The target is DsrE, a bacterial sulfur reduction protein, and the binder is a helical miniprotein of 91 residues.

Target sequence: MNKIALVVFAESESHADLARVVNALEVAKEFKEGGDEVELIFDGGGVTSAVAFADPEHKRHRLYAAVQDKVSGVCAFCAKAFGVDAQAQALNIPLLDEYEKHPSLRSRVSQGYQIITF

Starting binder: GMSPDDAIAEAERLAEAMKHRSPSMIRMFLRVGLLYVKSQNPGYDKKDLRKVAKALERLQRELLEGQGRSEKVIEKEVKKLFEAQERIINQ

Co-folded model of the target and the binder:
Amino acid sequence: MNKIALVVFAESESHADLARVVNALEVAKEFKEGGDEVELIFDGGGVTSAVAFADPEHKRHRLYAAVQDKVSGVCAFCAKAFGVDAQAQALNIPLLDEYEKHPSLRSRVSQGYQIITF
Amino acid sequence: GMSPDDAIAEAERLAEAMKHRSPSMIRMFLRVGLLYVKSQNPGYDKKDLRKVAKALERLQRELLEGQGRSEKVIEKEVKKLFEAQERIINQ
């Protein structure tokens, strides 16, 4: 059984950034279907991608919904900095403030998670 | 909850953060902004929500005008936001 933390930094405005987000969600789905422990974390500009994909009216929302149960949350610091903290709350996306208002990647590494960033 | 005027002020802070986003992204974040206001204020009636929705449509226009968008694009986007917000209000 694998333990994987997928950290999405990519926004979703450009085609290239959108592809990174889609790929991260597909990887999350593959590990989930494999019975692995999976965490999706959105950080940096990626917090805006979480809000976009979590919105049921987003064209690619179904892919997010398929792995929504693996979303640990968005960086609280970045969600505020990018102006989407209220939207994340409305969409029930946890705000992670574990280390200096950021997600703690160190705690996940200590728990045996491998980290992949997008 | 907060008053409708306080909810409008919060939505304006969020819209300012979106000023350089694409028109579709601005519309999406403003729509979710209304969803946030509704979720935080279960006592709001449709009149309260429409007051906030109108303010968000005004902000959307201002943002798109500031981006130099044509009036045709702005009118199309404002209509899309209005329809999306009515769906939230009437849920």

The site on DsrE includes acidic loop residues (Glu11, Glu13, Asp55 and Glu57), a helical patch of Thr48, Val51 and Ala52, and a mostly helical stretch from Ala81 to Leu91. None of these binders was made or tested; all structures and outcomes are predictions. Each mutant alters the binder that is the running best and is compared with it.

Q: What does F29W, in helix 2, do?

A: It is predicted to be strongly beneficial and becomes the running best. Phe29 rests against the target's Thr48, Val51 and Val84. Tryptophan instead lies against Gln87, keeps the backbone hydrogen bond to it, and adds hydrogen bonds to Gln87 and the Gly83 backbone. A larger ring with a hydrogen-bond donor probably suits this partly polar spot.

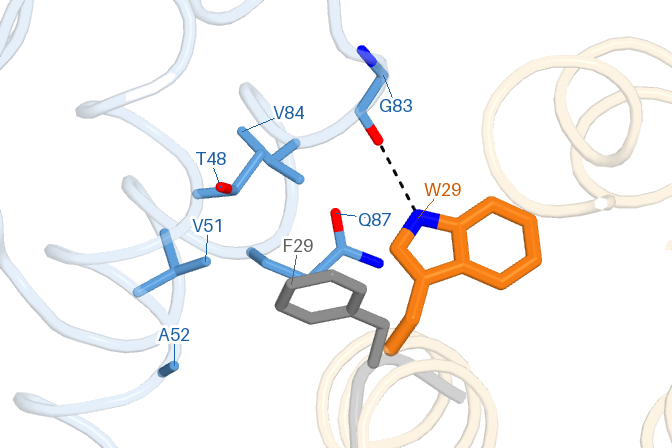
F29W, with the old side chain gray, the new one orange and target residues including Gly83 and Gln87 blue. Here and below, any dashes link polar atoms that lie close in one sampled model; a bond that most other predictions lack is treated as absent in the text.

Q: How about M18L in helix 1 with V32N and Y36R in helix 2?

A: The mutant scores far below the running best. It has no reliable modelled placement. Removing Val32 from the target's Leu91, and Tyr36 from Ala86 and Ala90, may cost nonpolar contact, but the mutations' effects cannot be separated.

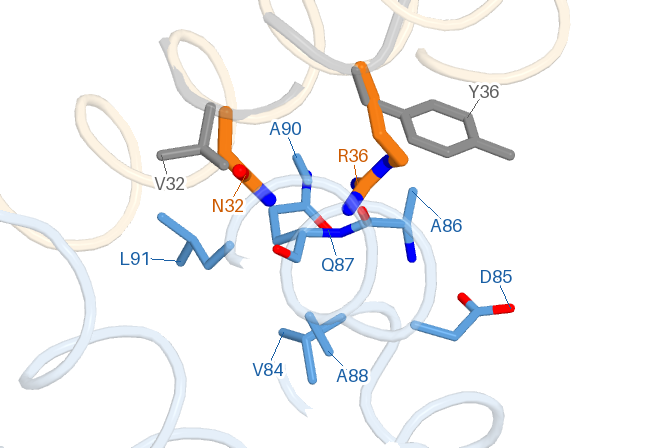
V32N and Y36R overlaid on the earlier design's pose, near target Ala86, Gln87, Ala90 and Leu91.

Q: What happens with M28I, in helix 2?

A: It comes out behind in the prediction. Methionine touches the target's Val51 and Asp55, whereas isoleucine touches Ala52 and Asp55, and binder Met25 loses target Thr48. The shorter, branched side chain may fit less well than flexible methionine.

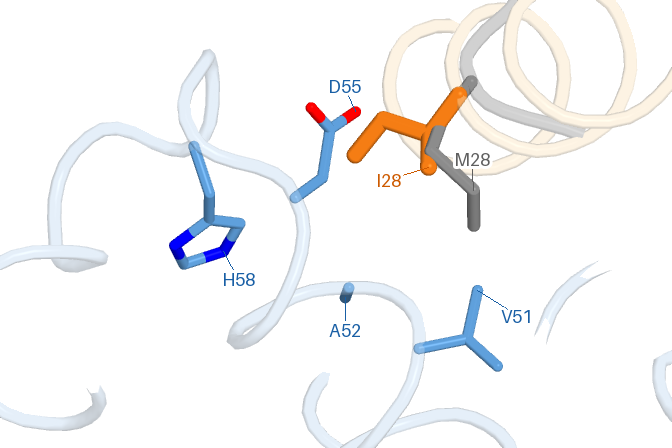
M28I beside target Val51, Ala52 and Asp55.

Q: And R21P, in the loop after helix 1?

A: It is predicted to be strongly deleterious. Arg21 forms a salt bridge with the target's Glu11, and with proline the binder finds no convincing pose. Proline lacks arginine's reach and may also distort the loop.

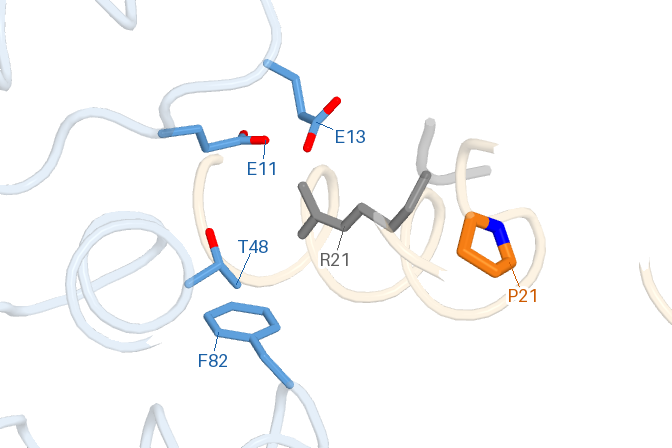
R21P near target Glu11 and Glu13.

Q: How does R31N, in helix 2, fare?

A: It falls far behind in the prediction. Arg31 forms salt bridges with the target's Asp55 and Glu57. Short, uncharged asparagine cannot replace them, which may be why the mutant cannot be placed with confidence.

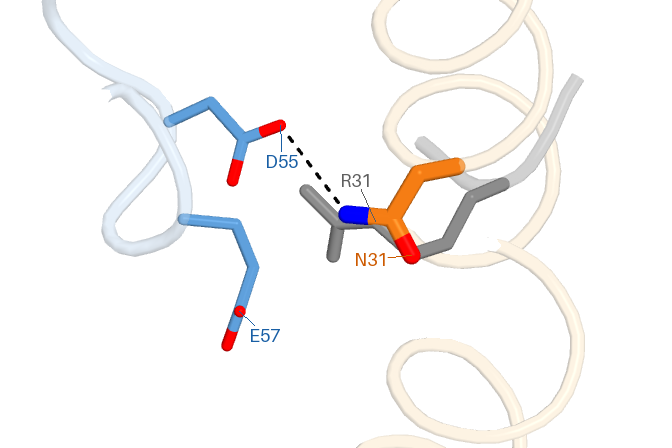
R31N with target Asp55 and Glu57.

Q: What if S22T in the loop joins R31L and Y36L?

A: This combination scores far below the running best. No dependable pose emerges. Arg31's charge is gone, while Ser22's hydrogen bond to target Glu13 and Tyr36's packing are also at risk. Losing the arginine could be enough, judging by R31N.

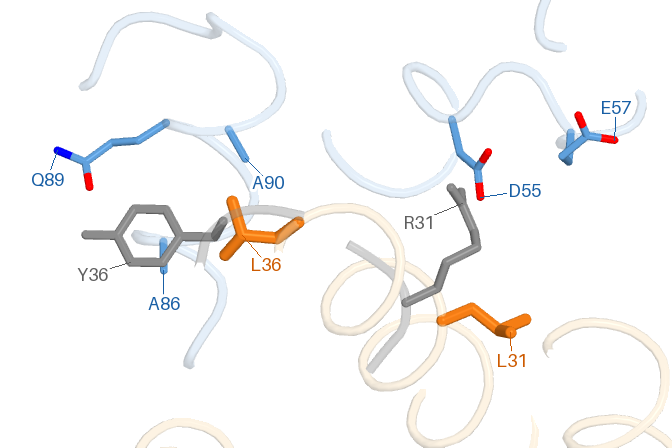
Y36L and R31L near target Asp55, Glu57, Ala86 and Ala90.

Q: What is the effect of S39Q, in helix 2?

A: It comes out ahead in the prediction and is carried forward. Serine has no lasting contact, but the longer glutamine reaches the target's Ala90 and hydrogen-bonds to its backbone, plausibly extending the interface. Binder Leu35 also meets Ala90, and Arg21 gains a salt bridge to target Glu13.

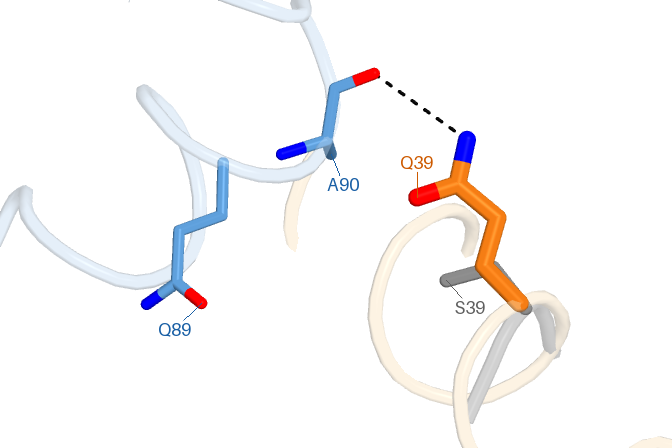
S39Q beside target Gln89 and Ala90.

Q: What about R21T and Q39T together with R87Y in helix 4?

A: The prediction puts them far behind. The binder's position becomes uncertain. Arg21's salt bridges to target Glu11 and Glu13 are removed, as is binder Arg87's to Glu57, and Thr39 is probably too short to reach target Ala90. Any of these could contribute.

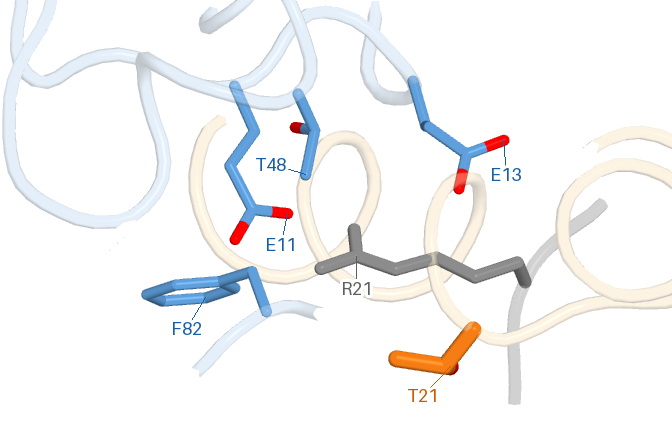
R21T overlaid on the earlier design's pose, near target Glu11 and Glu13.

Q: How does M25R, in helix 2, compare?

A: It is predicted to be deleterious. Methionine lies against the target's Glu13 and Thr48. Arginine keeps Glu13, trades Thr48 for Ala52 and hydrogen-bonds to Ser12. It forms no salt bridge, so its charge may be poorly compensated.

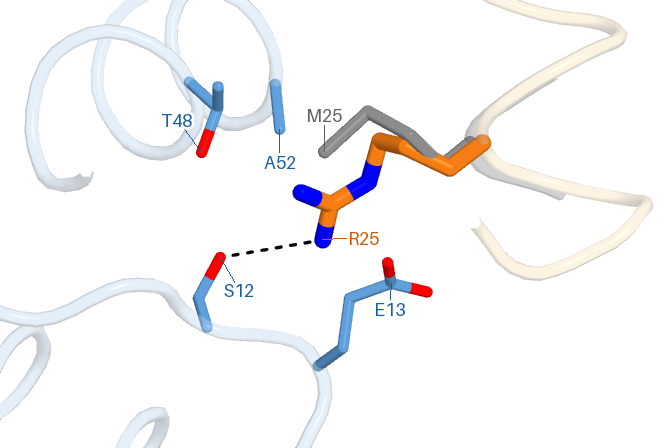
M25R among target Ser12, Glu13, Thr48 and Ala52.

Q: What do L14D in helix 1 and L30A and V32L in helix 2 do together?

A: They score above the running best, and all three are kept. Asp14 gains contact with the target's Gly83, though near the like charge of Asp85. Position 30 has no steady contact either way, and Leu32 meets target Gln87 and Leu91 as valine does. Binder Ala17 and Met28 pick up target Phe82 and Ala52, respectively, while other contacts disappear, including binder Arg87's salt bridge. Leucine may fill its space better, but no single mutation can be credited.

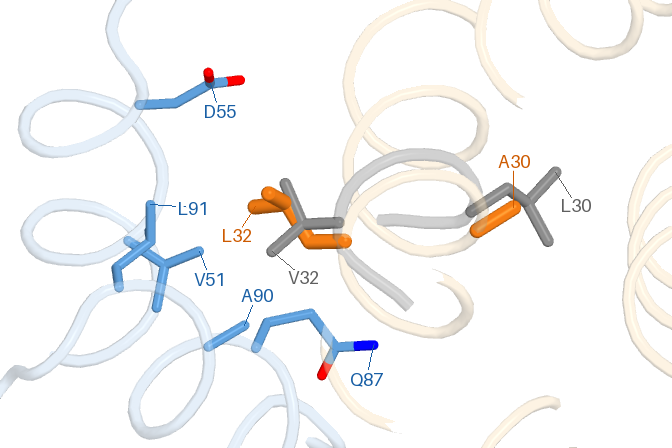
V32L and L30A, with target Val51, Gln87 and Leu91.

Q: What follows from G33Y, in helix 2?

A: It is predicted to be neutral, so glycine stays. Glycine only grazes the target's Gln87, while tyrosine rests on Ala86. Binder Arg21 loses its salt bridge to target Glu13, perhaps offsetting the gain.

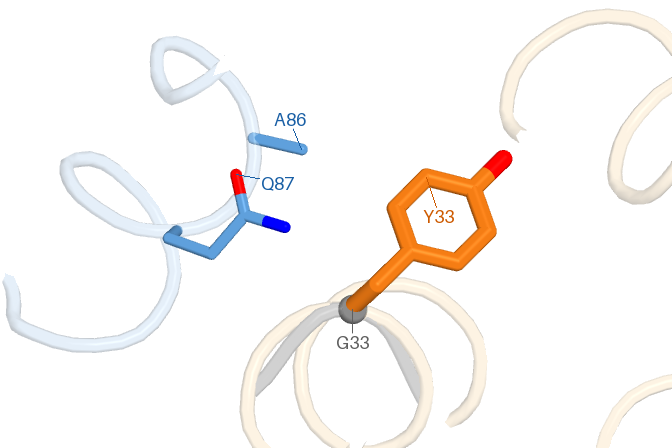
G33Y next to target Ala86 and Gln87.

Q: And R31D, L32Y and Y36W, all in helix 2?

A: Together they are predicted to be strongly deleterious. Asp31 loses the salt bridges to the target's Asp55 and Glu57 and now shares their charge. Tyr32 adds a hydrogen bond to Asp55, and Trp36 retains target Ala86 and Gln89, but Gln39 loses its hydrogen bond. The charge reversal is a likely cause, though it is not isolated.

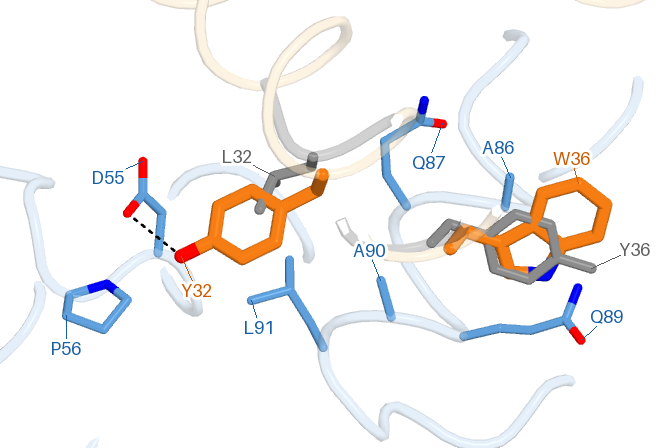
L32Y and Y36W near target Asp55, Ala86, Gln87 and Leu91.

Q: What does M18L do by itself?

A: It scores level with the running best and is not kept. Either side chain merely brushes the target around Phe82 and Gly83. This suggests that V32N, Y36R or both account for the earlier drop involving M18L.

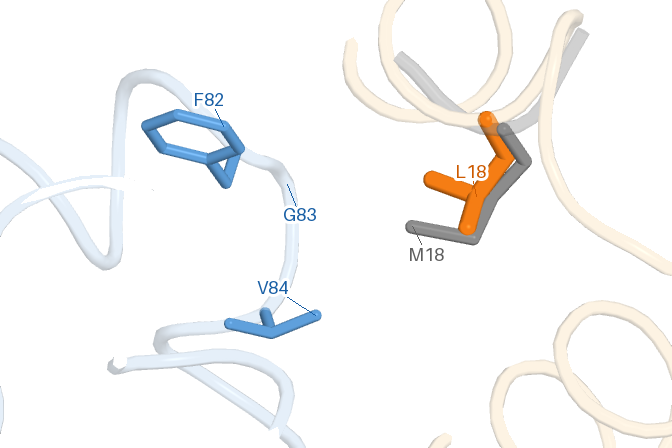
M18L near target Phe82, Gly83 and Val84.

Q: How does A17L, in helix 1, turn out?

A: The prediction is about even, and alanine remains. Leucine keeps the target's Phe82 and adds Gly83, while binder Met28 loses target Asp55. Extra bulk at this edge seems to offer little.

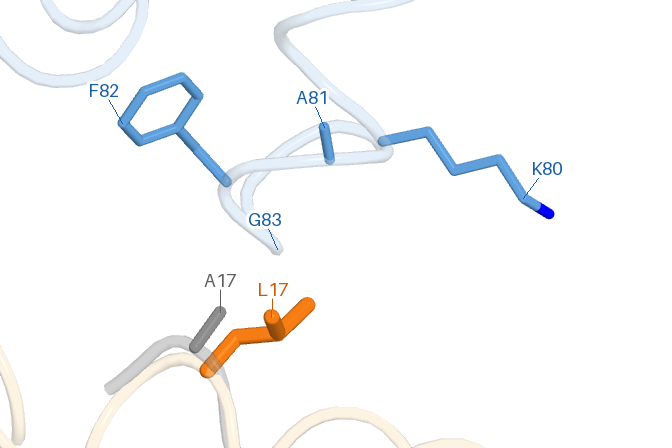
A17L beside target Phe82 and Gly83.

Q: What about L32Q?

A: It scores below the running best. Glutamine keeps leucine's contacts with the target's Gln87 and Leu91 and adds hydrogen bonds to Asp55 and the Val51 backbone. These may not repay the cost of taking a polar group out of water. Binder Arg21 and Met25 also lose contacts with target Glu13, and Met28 with Val51.

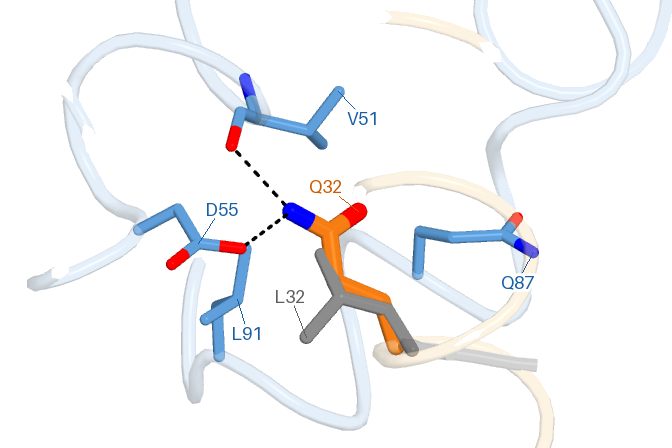
L32Q among target Val51, Asp55, Gln87 and Leu91.

Q: What happens with R21Y?

A: It is predicted to be neutral, and arginine is retained. Tyrosine replaces the salt bridges with a hydrogen bond to the target's Glu11 and packing against Glu11, Glu13 and Thr48. Reach and contact apparently can substitute for charge here.

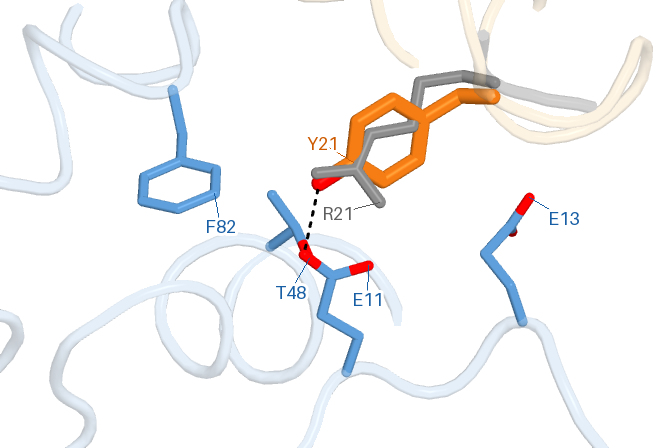
R21Y with target Glu11, Glu13 and Thr48.

Q: How do D14N, R21G and M25G fare together?

A: They come out behind in the prediction. Asn14 leaves the target's Gly83 and only skims Lys80, neither glycine holds on to the Glu11 and Glu13 loop, and binder Ser22 loses its backbone hydrogen bond to Glu13. A looser grip on that loop is a plausible cause.

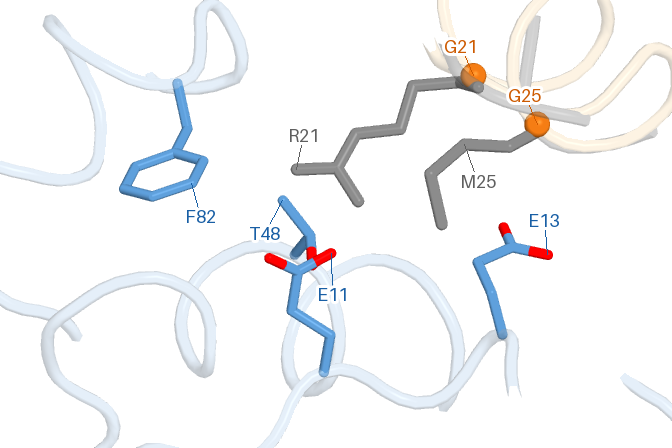
R21G and M25G near target Glu11, Glu13 and Thr48.

Q: What does D14Q do?

A: It scores about the same as the running best and is not adopted. Glutamine removes the like charge near the target's Asp85 but makes only glancing contact with Gly83 and its neighbours. Aspartate therefore seems dispensable.

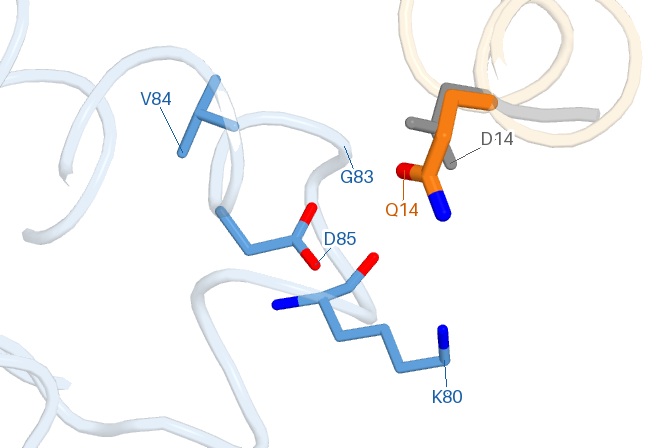
D14Q near target Lys80, Gly83 and Asp85.

Q: Which design is best overall?

A: The one carrying L14D, F29W, L30A, V32L and S39Q. It comes out far ahead of the start in the prediction, with a confidently modelled interface.

Final binder: GMSPDDAIAEAERDAEAMKHRSPSMIRMWARLGLLYVKQQNPGYDKKDLRKVAKALERLQRELLEGQGRSEKVIEKEVKKLFEAQERIINQ

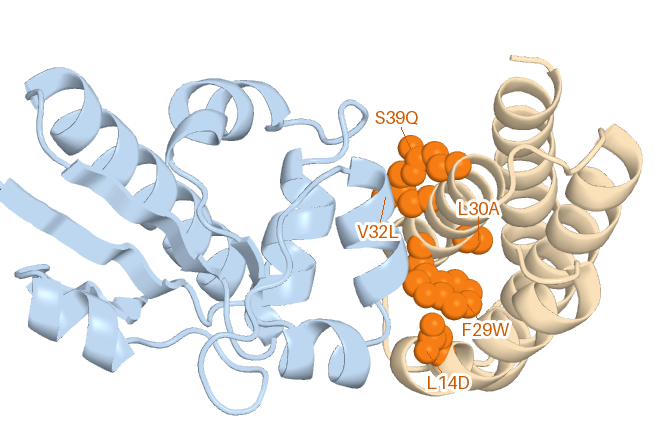
The final complex, with the target pale blue, the binder pale orange and side chains that differ from the start as orange spheres.

Q: What does this target want from a binder?

A: The predictions favor an interface carried by binder helix 2. The clearest preferences are tryptophan at 29 for the target's Gly83 and Gln87, arginine at 31 for Asp55 and Glu57, and glutamine at 39 for the Ala90 backbone. Around these, they favor flexible methionines at 25 and 28 and an aliphatic side chain at 32. Binder Tyr36 covers target Ala86 and Gln89, though its contribution is never isolated. In the binder's loop, position 21 suits a long, hydrogen-bonding side chain, arginine or tyrosine, facing target Glu11 and Glu13. Binder positions 14, 17, 18 and 33 tolerate the single mutations tried.

The predictions argue against removing the positive charge at 31, or placing proline at 21, arginine at 25, isoleucine at 28 or glutamine at 32, even where the new side chain brings an extra hydrogen bond.